# Substitutions in an antibody against biotin carboxyl carrier protein

The target is the biotin carboxyl carrier protein of bacterial acetyl-CoA carboxylase.

Target sequence: GHTVKSPMVGTFYRASNPGAKPFVEIGDTIKEGETICIVEAMKILNEIEADKSGTVTKILVDNGQAVEYGQPLYVIE

Starting antibody Fv, numbered sequentially along each chain: VH: EVQLQESGPSLVKPSQTLSLTCSVTGDIKGYATWNWIRKFPGNKLEYMGYINGLGRIYYNPSLKSRISITRDTSKNQYYLQLNSVTTEDTATYYCARFNSNGGLEYWGQGTTLTVSS VL: DVLMTQTPLSLPVSLGDQASISCRSSQSLLSSNGNEYLEWYLQKPGQSPKLLIYKASNRFSGVPDRFSGSGSGTDFTLKISRVEAEDLGVYYCFQYNEDSFTFGAGTKLELK

This is the structural model for those sequences.
Amino acid sequence: GHTVKSPMVGTFYRASNPGAKPFVEIGDTIKEGETICIVEAMKILNEIEADKSGTVTKILVDNGQAVEYGQPLYVIE
Amino acid sequence: EVQLQESGPSLVKPSQTLSLTCSVTGDIKGYATWNWIRKFPGNKLEYMGYINGLGRIYYNPSLKSRISITRDTSKNQYYLQLNSVTTEDTATYYCARFNSNGGLEYWGQGTTLTVSS
Amino acid sequence: DVLMTQTPLSLPVSLGDQASISCRSSQSLLSSNGNEYLEWYLQKPGQSPKLLIYKASNRFSGVPDRFSGSGSGTDFTLKISRVEAEDLGVYYCFQYNEDSFTFGAGTKLELK
């Protein structure tokens, strides 16, 4: 399957804010350009968009975990 | 630590717009919501809405036609506007930060706003 | 809209009593991730509200262990095992599950 990767170093969040519904869950069908998570870098929140359409089969990073440039975040098929 | 302080007029006439500012200092986090809550005479609390670090907003449906929450990130200020006020909008207004641990952890002191002719 | 019904609205106590405050929601607060986003706050006279309990049962940092939260689904309880003078004030439950943010009406804990 295709992996969606982080475009930057930062902190990964699955939702727009604490307590909000995650942008995507395993089993969801998503479209290219759709926001799927947040990466916070230097206190700035960055929406990360899906780079392909597909069905989310895995979420590879836990909410609140640090991520690096190029780190796989999601698997879609 | 973060500190929040509400400011604005203490008196507004019916049918006018109330406008309040929340000024934030200290350790400001991006992944948070900046919330407005009010307490009516008689101690009832009402959650009004938030703006988050992405600029996304939520409004309480009961206020949706009258409320606006905005921000100026260069000043670390968050603004509440409530249009077409009546005496029923008389309350103490608080701003508060909701953080990644959950909960409205930091609150301003509150500012009392009276709507009267 | 999620309605929060808080009982009692007034709770007269003597110092040292156990106190129990109930909060009932109009629908389950169980989130898709298994958490229940139900919180308890205390507002003392002249002060802003302070967080006591988050996620139904987790005591916030610095909150004495005489405070405990319990419950699930639609029924939640805050207990104070031995009321002290500093515990007097108005207690609120608060839920923020999925696009809804609602306070209960409050329970005033006051001396008899």

All structures and effects described here are computed predictions, unverified by measurement.

## 1. Heavy-chain I28H/N52M

The I28H/N52M variant is predicted to bind far worse than the starting design, our first incumbent. In CDR-H2, N52 hydrogen-bonds to target N17 and the S16 backbone, a role methionine is poorly suited to fill. I28 only grazes target K43. The variant has no reliable pose, so its own contacts are unknown.

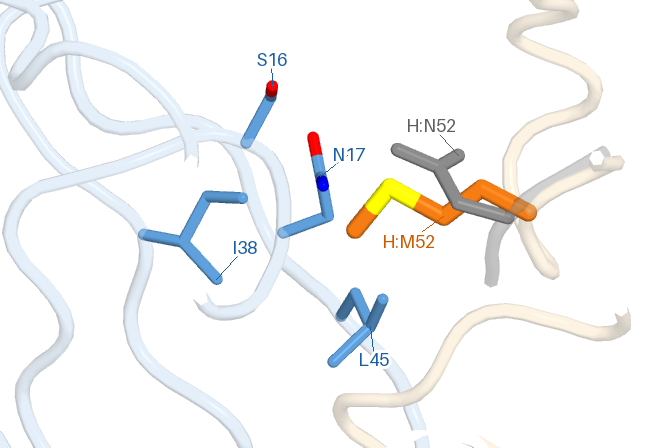
Heavy-chain N52M near target S16, N17, I38 and L45, with the old side chain gray, the new one orange and target residues blue. In every panel, a dashed line is a polar contact in that particular model; the text counts only contacts that most of the models share.

## 2. Heavy-chain G53F/N99Y

The G53F/N99Y variant's predicted affinity falls sharply. G53 in CDR-H2 barely reaches target L45, and N99 in CDR-H3 brushes target P18. Aromatic rings may crowd these sites, though no dependable pose shows this.

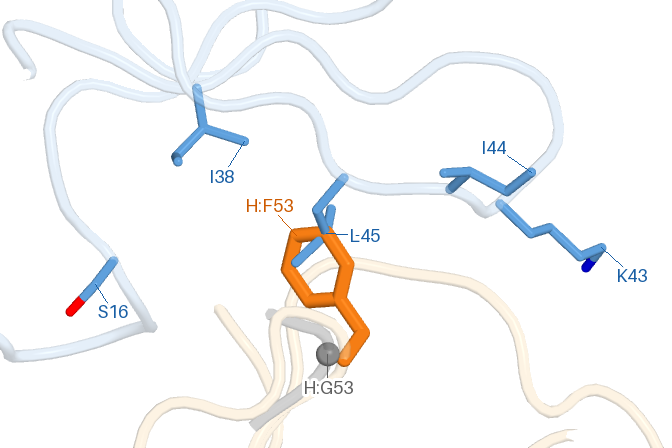
Heavy-chain G53F, overlaid on the earlier pose, near target S16, I38 and L45.

## 3. Heavy-chain G53T with light-chain Y96S

Think of G53T/Y96S as a large predicted downgrade. Y96 in CDR-L3 rests against target G19, and serine is probably too short to reach it. Threonine also restricts the backbone at 53. The binding mode becomes uncertain.

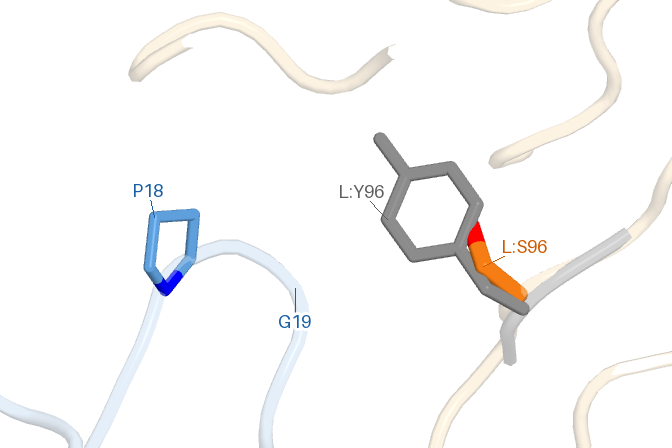
Light-chain Y96S, overlaid on the earlier pose, near target P18 and G19.

## 4. Heavy-chain L54W with light-chain Y96N

Applied to this binder, L54W/Y96N is predicted to be highly detrimental, with no convincing pose. L54 lies against target strand residues I38, L45 and E47, where tryptophan may be too bulky. Asparagine again removes the ring that covers target G19.

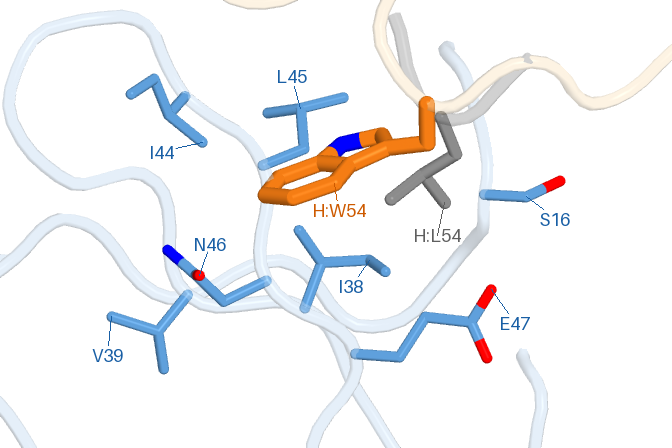
Heavy-chain L54W, overlaid on the earlier pose, near target I38, L45 and E47.

## 5. Heavy-chain D27S/Y31I

The D27S/Y31I variant is expected to bind much worse, and its placement is unresolved. Both positions are in CDR-H1. Serine cannot keep D27's salt bridge to target K43. Y31 nestles among target Y13, S16, N17, P18 and L45 and hydrogen-bonds to the A15 and N17 backbone, whereas isoleucine has neither ring nor hydroxyl.

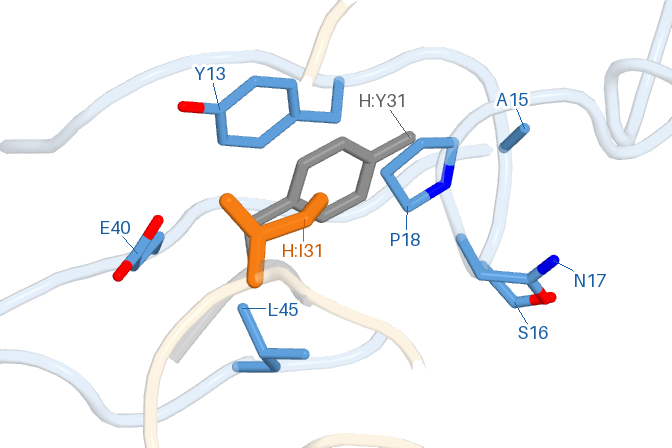
Heavy-chain Y31I near target Y13, A15, N17, P18 and L45.

## 6. Heavy-chain Y31V/L54I

Modelled affinity decreases steeply for Y31V/L54I. Valine would leave much of tyrosine's space empty, while isoleucine changes the shape facing target I38 and L45. Staying hydrophobic appears insufficient, although no trustworthy pose emerges to show why.

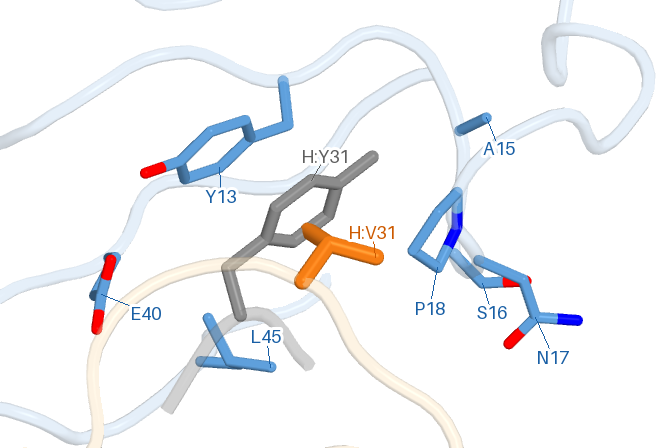
Heavy-chain Y31V near target Y13, N17, P18 and L45.

## 7. Heavy-chain N52S/G53K

Think of N52S/G53K as a major downgrade to predicted binding. Serine may be too short to reproduce N52's hydrogen bonds to target S16 and N17, and lysine puts a long, charged side chain near hydrophobic target L45. The pose is again unclear.

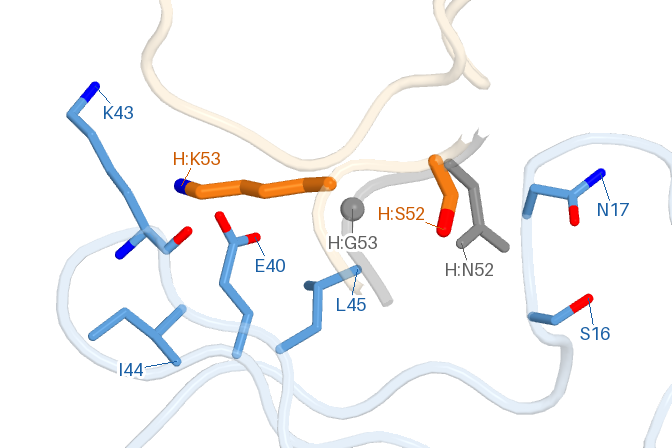
Heavy-chain N52S/G53K, overlaid on the earlier pose, near target S16, N17 and L45.

## 8. Heavy-chain N99S with light-chain N33D

N99S/N33D is predicted to benefit binding and becomes the incumbent. S99 skims target P18 as asparagine did, and position 33 in CDR-L1 makes no lasting target contact before or after.

Elsewhere in the heavy chain, N52 now packs against target N17 and L54 against target S16, while Y31 loses its hydrogen bond to target A15. The loops may settle differently, but the substituted residues' own contacts do not explain the gain.

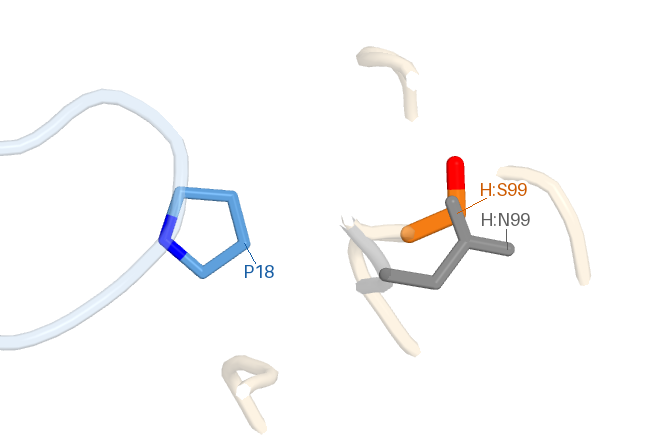
Heavy-chain N99S near target P18.

## 9. Heavy-chain Y31W/S100G

The Y31W/S100G variant is predicted to bind better and takes over as incumbent. W31 keeps tyrosine's packing against target Y13, S16, N17, P18 and L45, while its hydrogen bond goes to the backbone of A15 instead of N17. Position 100 still only brushes target P18, and light-chain E98 gains contact with target K21.

Tryptophan's broad ring and NH donor plausibly suit this site, and glycine may give it room. Neither substitution can take sole credit.

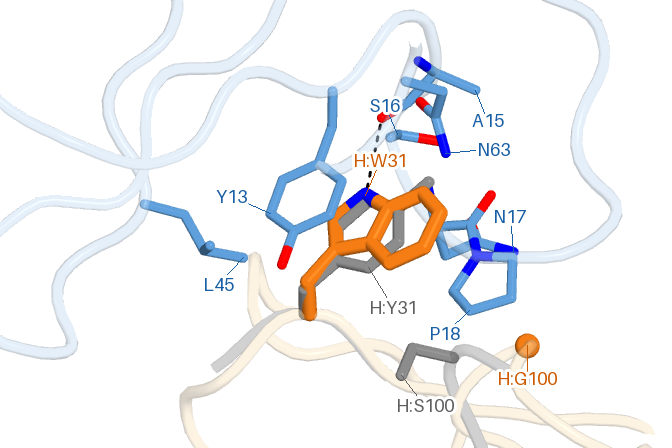
Heavy-chain Y31W/S100G near target Y13, A15, N17, P18 and L45.

## 10. Heavy-chain G53F/F98E

Predicted affinity drops heavily with G53F/F98E, and no firm pose is found. F98 in CDR-H3 lies against target P18, a favorable pairing of aromatic and proline rings. Glutamate replaces that surface with a charge, while phenylalanine again adds bulk at 53.

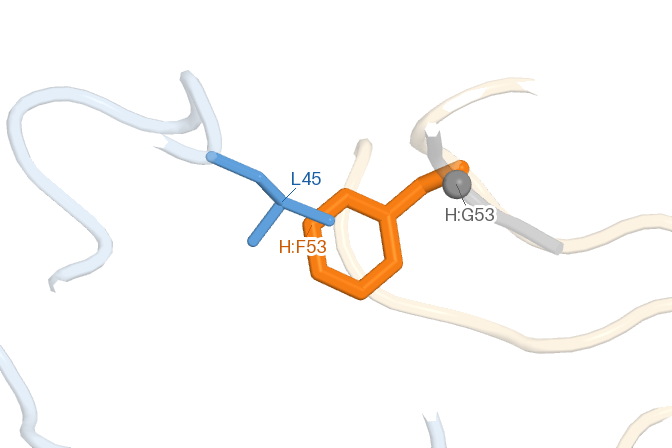
Heavy-chain G53F, overlaid on the earlier pose, near target L45.

## 11. Heavy-chain W31Y/L54F

Think of W31Y/L54F as a severe predicted downgrade. The restored tyrosine keeps tryptophan's packing partners and hydrogen-bonds to the backbone of target A15 and N17. F54 contacts target I38, L45 and E47, where the incumbent's leucine touches S16 and L45. Heavy-chain N52 loses its hydrogen bond to target S16.

The larger ring at 54 may displace CDR-H2, but the reversion may also contribute. Plentiful contacts need not mean a better fit.

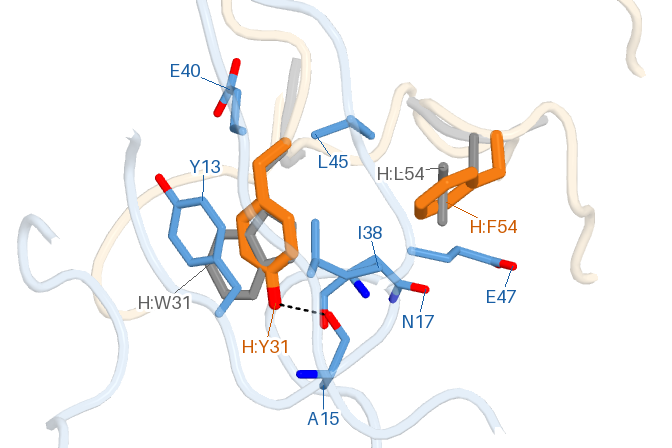
Heavy-chain W31Y/L54F near target Y13, A15, N17, I38, L45 and E47.

## 12. Heavy-chain G53F/R56M

G53F/R56M is expected to harm binding badly, leaving no credible pose. R56 in CDR-H2 leans on target S16 and forms a salt bridge with target E47, which neutral methionine cannot do. G53F has appeared in other losing pairs, so the lost charge may not be the whole cause.

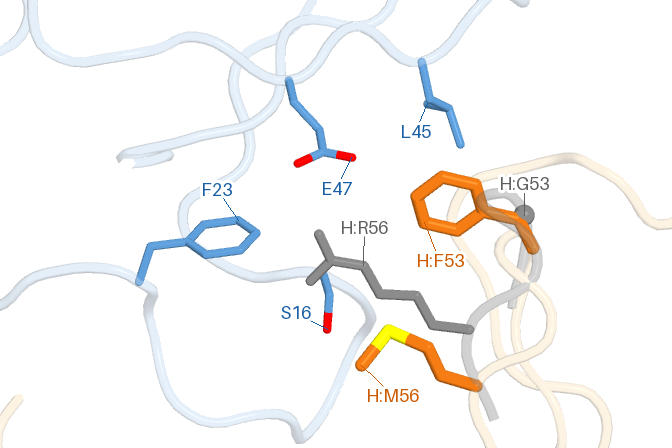
Heavy-chain G53F/R56M near target S16, F23, L45 and E47.

## 13. Heavy-chain W31S/G100M

The W31S/G100M variant is predicted to bind far worse. S31 gives up tryptophan's packing and hydrogen bond, merely grazing target E40 and L45. M100 reaches target Y13 and N17, and light-chain Y96 picks up target P18, but heavy-chain N52 and L54 lose packing against target N17 and S16, respectively. Methionine apparently cannot make up for the missing aromatic ring.

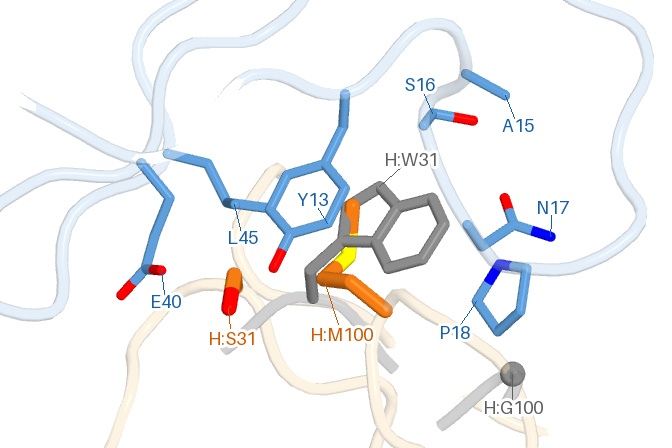
Heavy-chain W31S/G100M near target Y13, N17, P18, E40 and L45.

## 14. Heavy-chain K29S with light-chain S32K

Predicted affinity increases with K29S/S32K, making it the incumbent. K29 hardly touches target K43 and L45, whereas S29 hydrogen-bonds to target Y13 and E40. Neighboring G30 also regains a backbone hydrogen bond to target E40. Light-chain position 32 goes from brushing target E25 to having no stable contact.

In exchange, heavy-chain Y50 loses its contacts with target N17, and N52 its hydrogen bond to target S16. A small hydroxyl side chain may let CDR-H1 sit closer, though K29S is not tested alone.

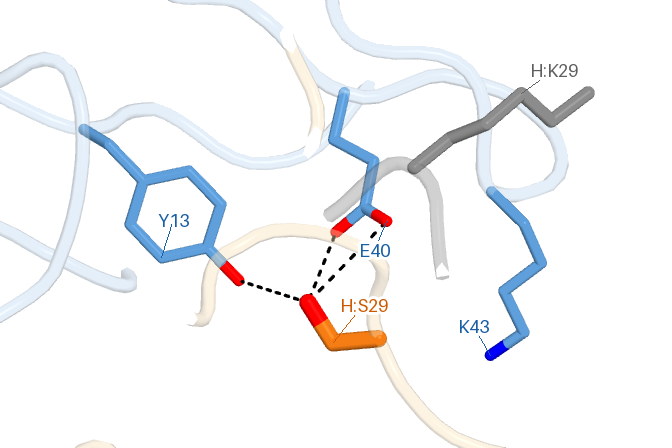
Heavy-chain K29S near target Y13, E40 and K43, with the old binder overlaid on the new pose.

## 15. Heavy-chain I28W/R56T

Think of I28W/R56T as a substantial downgrade in modelled binding. W28 grazes target N17 instead of K43, gaining no real packing. T56 loses both arginine's contact with target S16 and its salt bridge to target E47. As with methionine, the missing positive charge is a plausible cause.

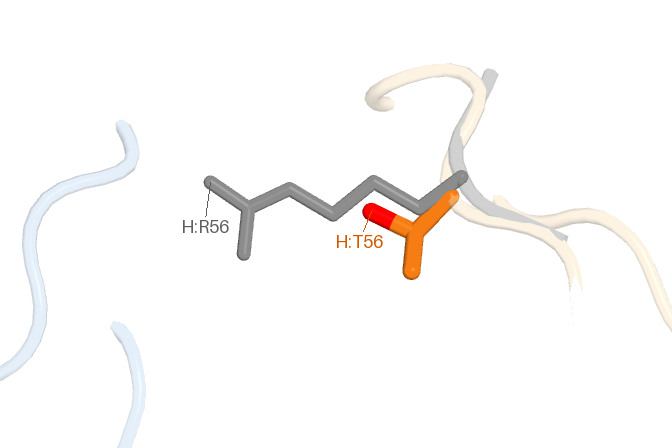
Heavy-chain R56T, with the old binder overlaid on the new pose and no target residue close enough to draw.

## 16. Heavy-chain G53S/F98Y

Applied to the incumbent, G53S/F98Y is predicted to be strongly detrimental. S53 now packs against target L45, and Y98 keeps the contact with target P18. Heavy-chain Y50 recovers target N17 and W31 recovers target S16. However, S29 and G30 lose their hydrogen bonds to target E40, and L54 leaves target I38. Even these small additions may shift the antibody away from the target's strands.

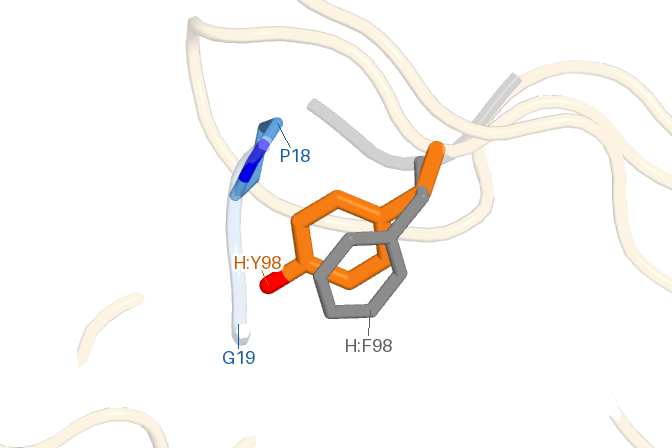
Heavy-chain F98Y near target P18 and G19.

## What this target wants from a binder

The best design is variant 14, predicted to bind far better than the start. It carries heavy-chain K29S/Y31W/N99S/S100G and light-chain S32K/N33D.

Final sequence: VH: EVQLQESGPSLVKPSQTLSLTCSVTGDISGWATWNWIRKFPGNKLEYMGYINGLGRIYYNPSLKSRISITRDTSKNQYYLQLNSVTTEDTATYYCARFSGNGGLEYWGQGTTLTVSS VL: DVLMTQTPLSLPVSLGDQASISCRSSQSLLSKDGNEYLEWYLQKPGQSPKLLIYKASNRFSGVPDRFSGSGSGTDFTLKISRVEAEDLGVYYCFQYNEDSFTFGAGTKLELK

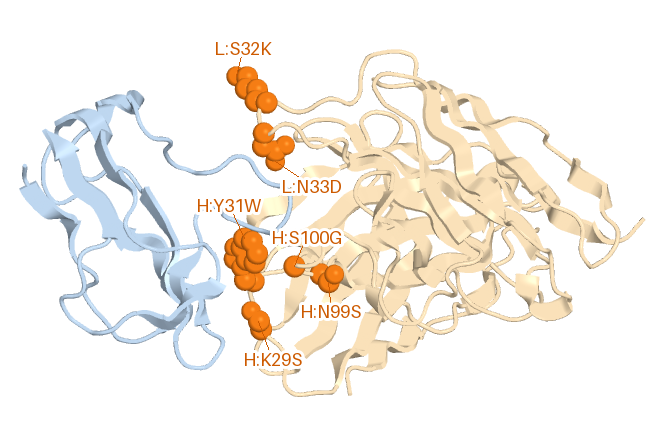
The final complex, with the target pale blue, the binder pale orange and side chains that differ from the start as orange spheres.

The predictions favor an interface carried by the heavy chain. At its center is a large aromatic at 31, tryptophan in the best design, covering target Y13, the A15–P18 loop and L45. Around it, they favor small, polar S29 for target Y13 and E40, a G30 backbone within reach of E40, and N52's amide beside T33 at target N17. L54 supplies moderate hydrophobic bulk against target I38 and L45, while F98 covers target P18. Complementary charges pair D27 with target K43 and R56 with target E47. The light chain adds E98 against target K21.

The predictions disfavor nonaromatic residues at heavy-chain 31, rings at 54, loss of either salt bridge, and replacement of N52, F98 or light-chain Y96. Every variant replacing heavy-chain G53 also fares much worse, suggesting a need for glycine's small size or flexibility. Because substitutions always come in pairs, each single-position preference remains an inference.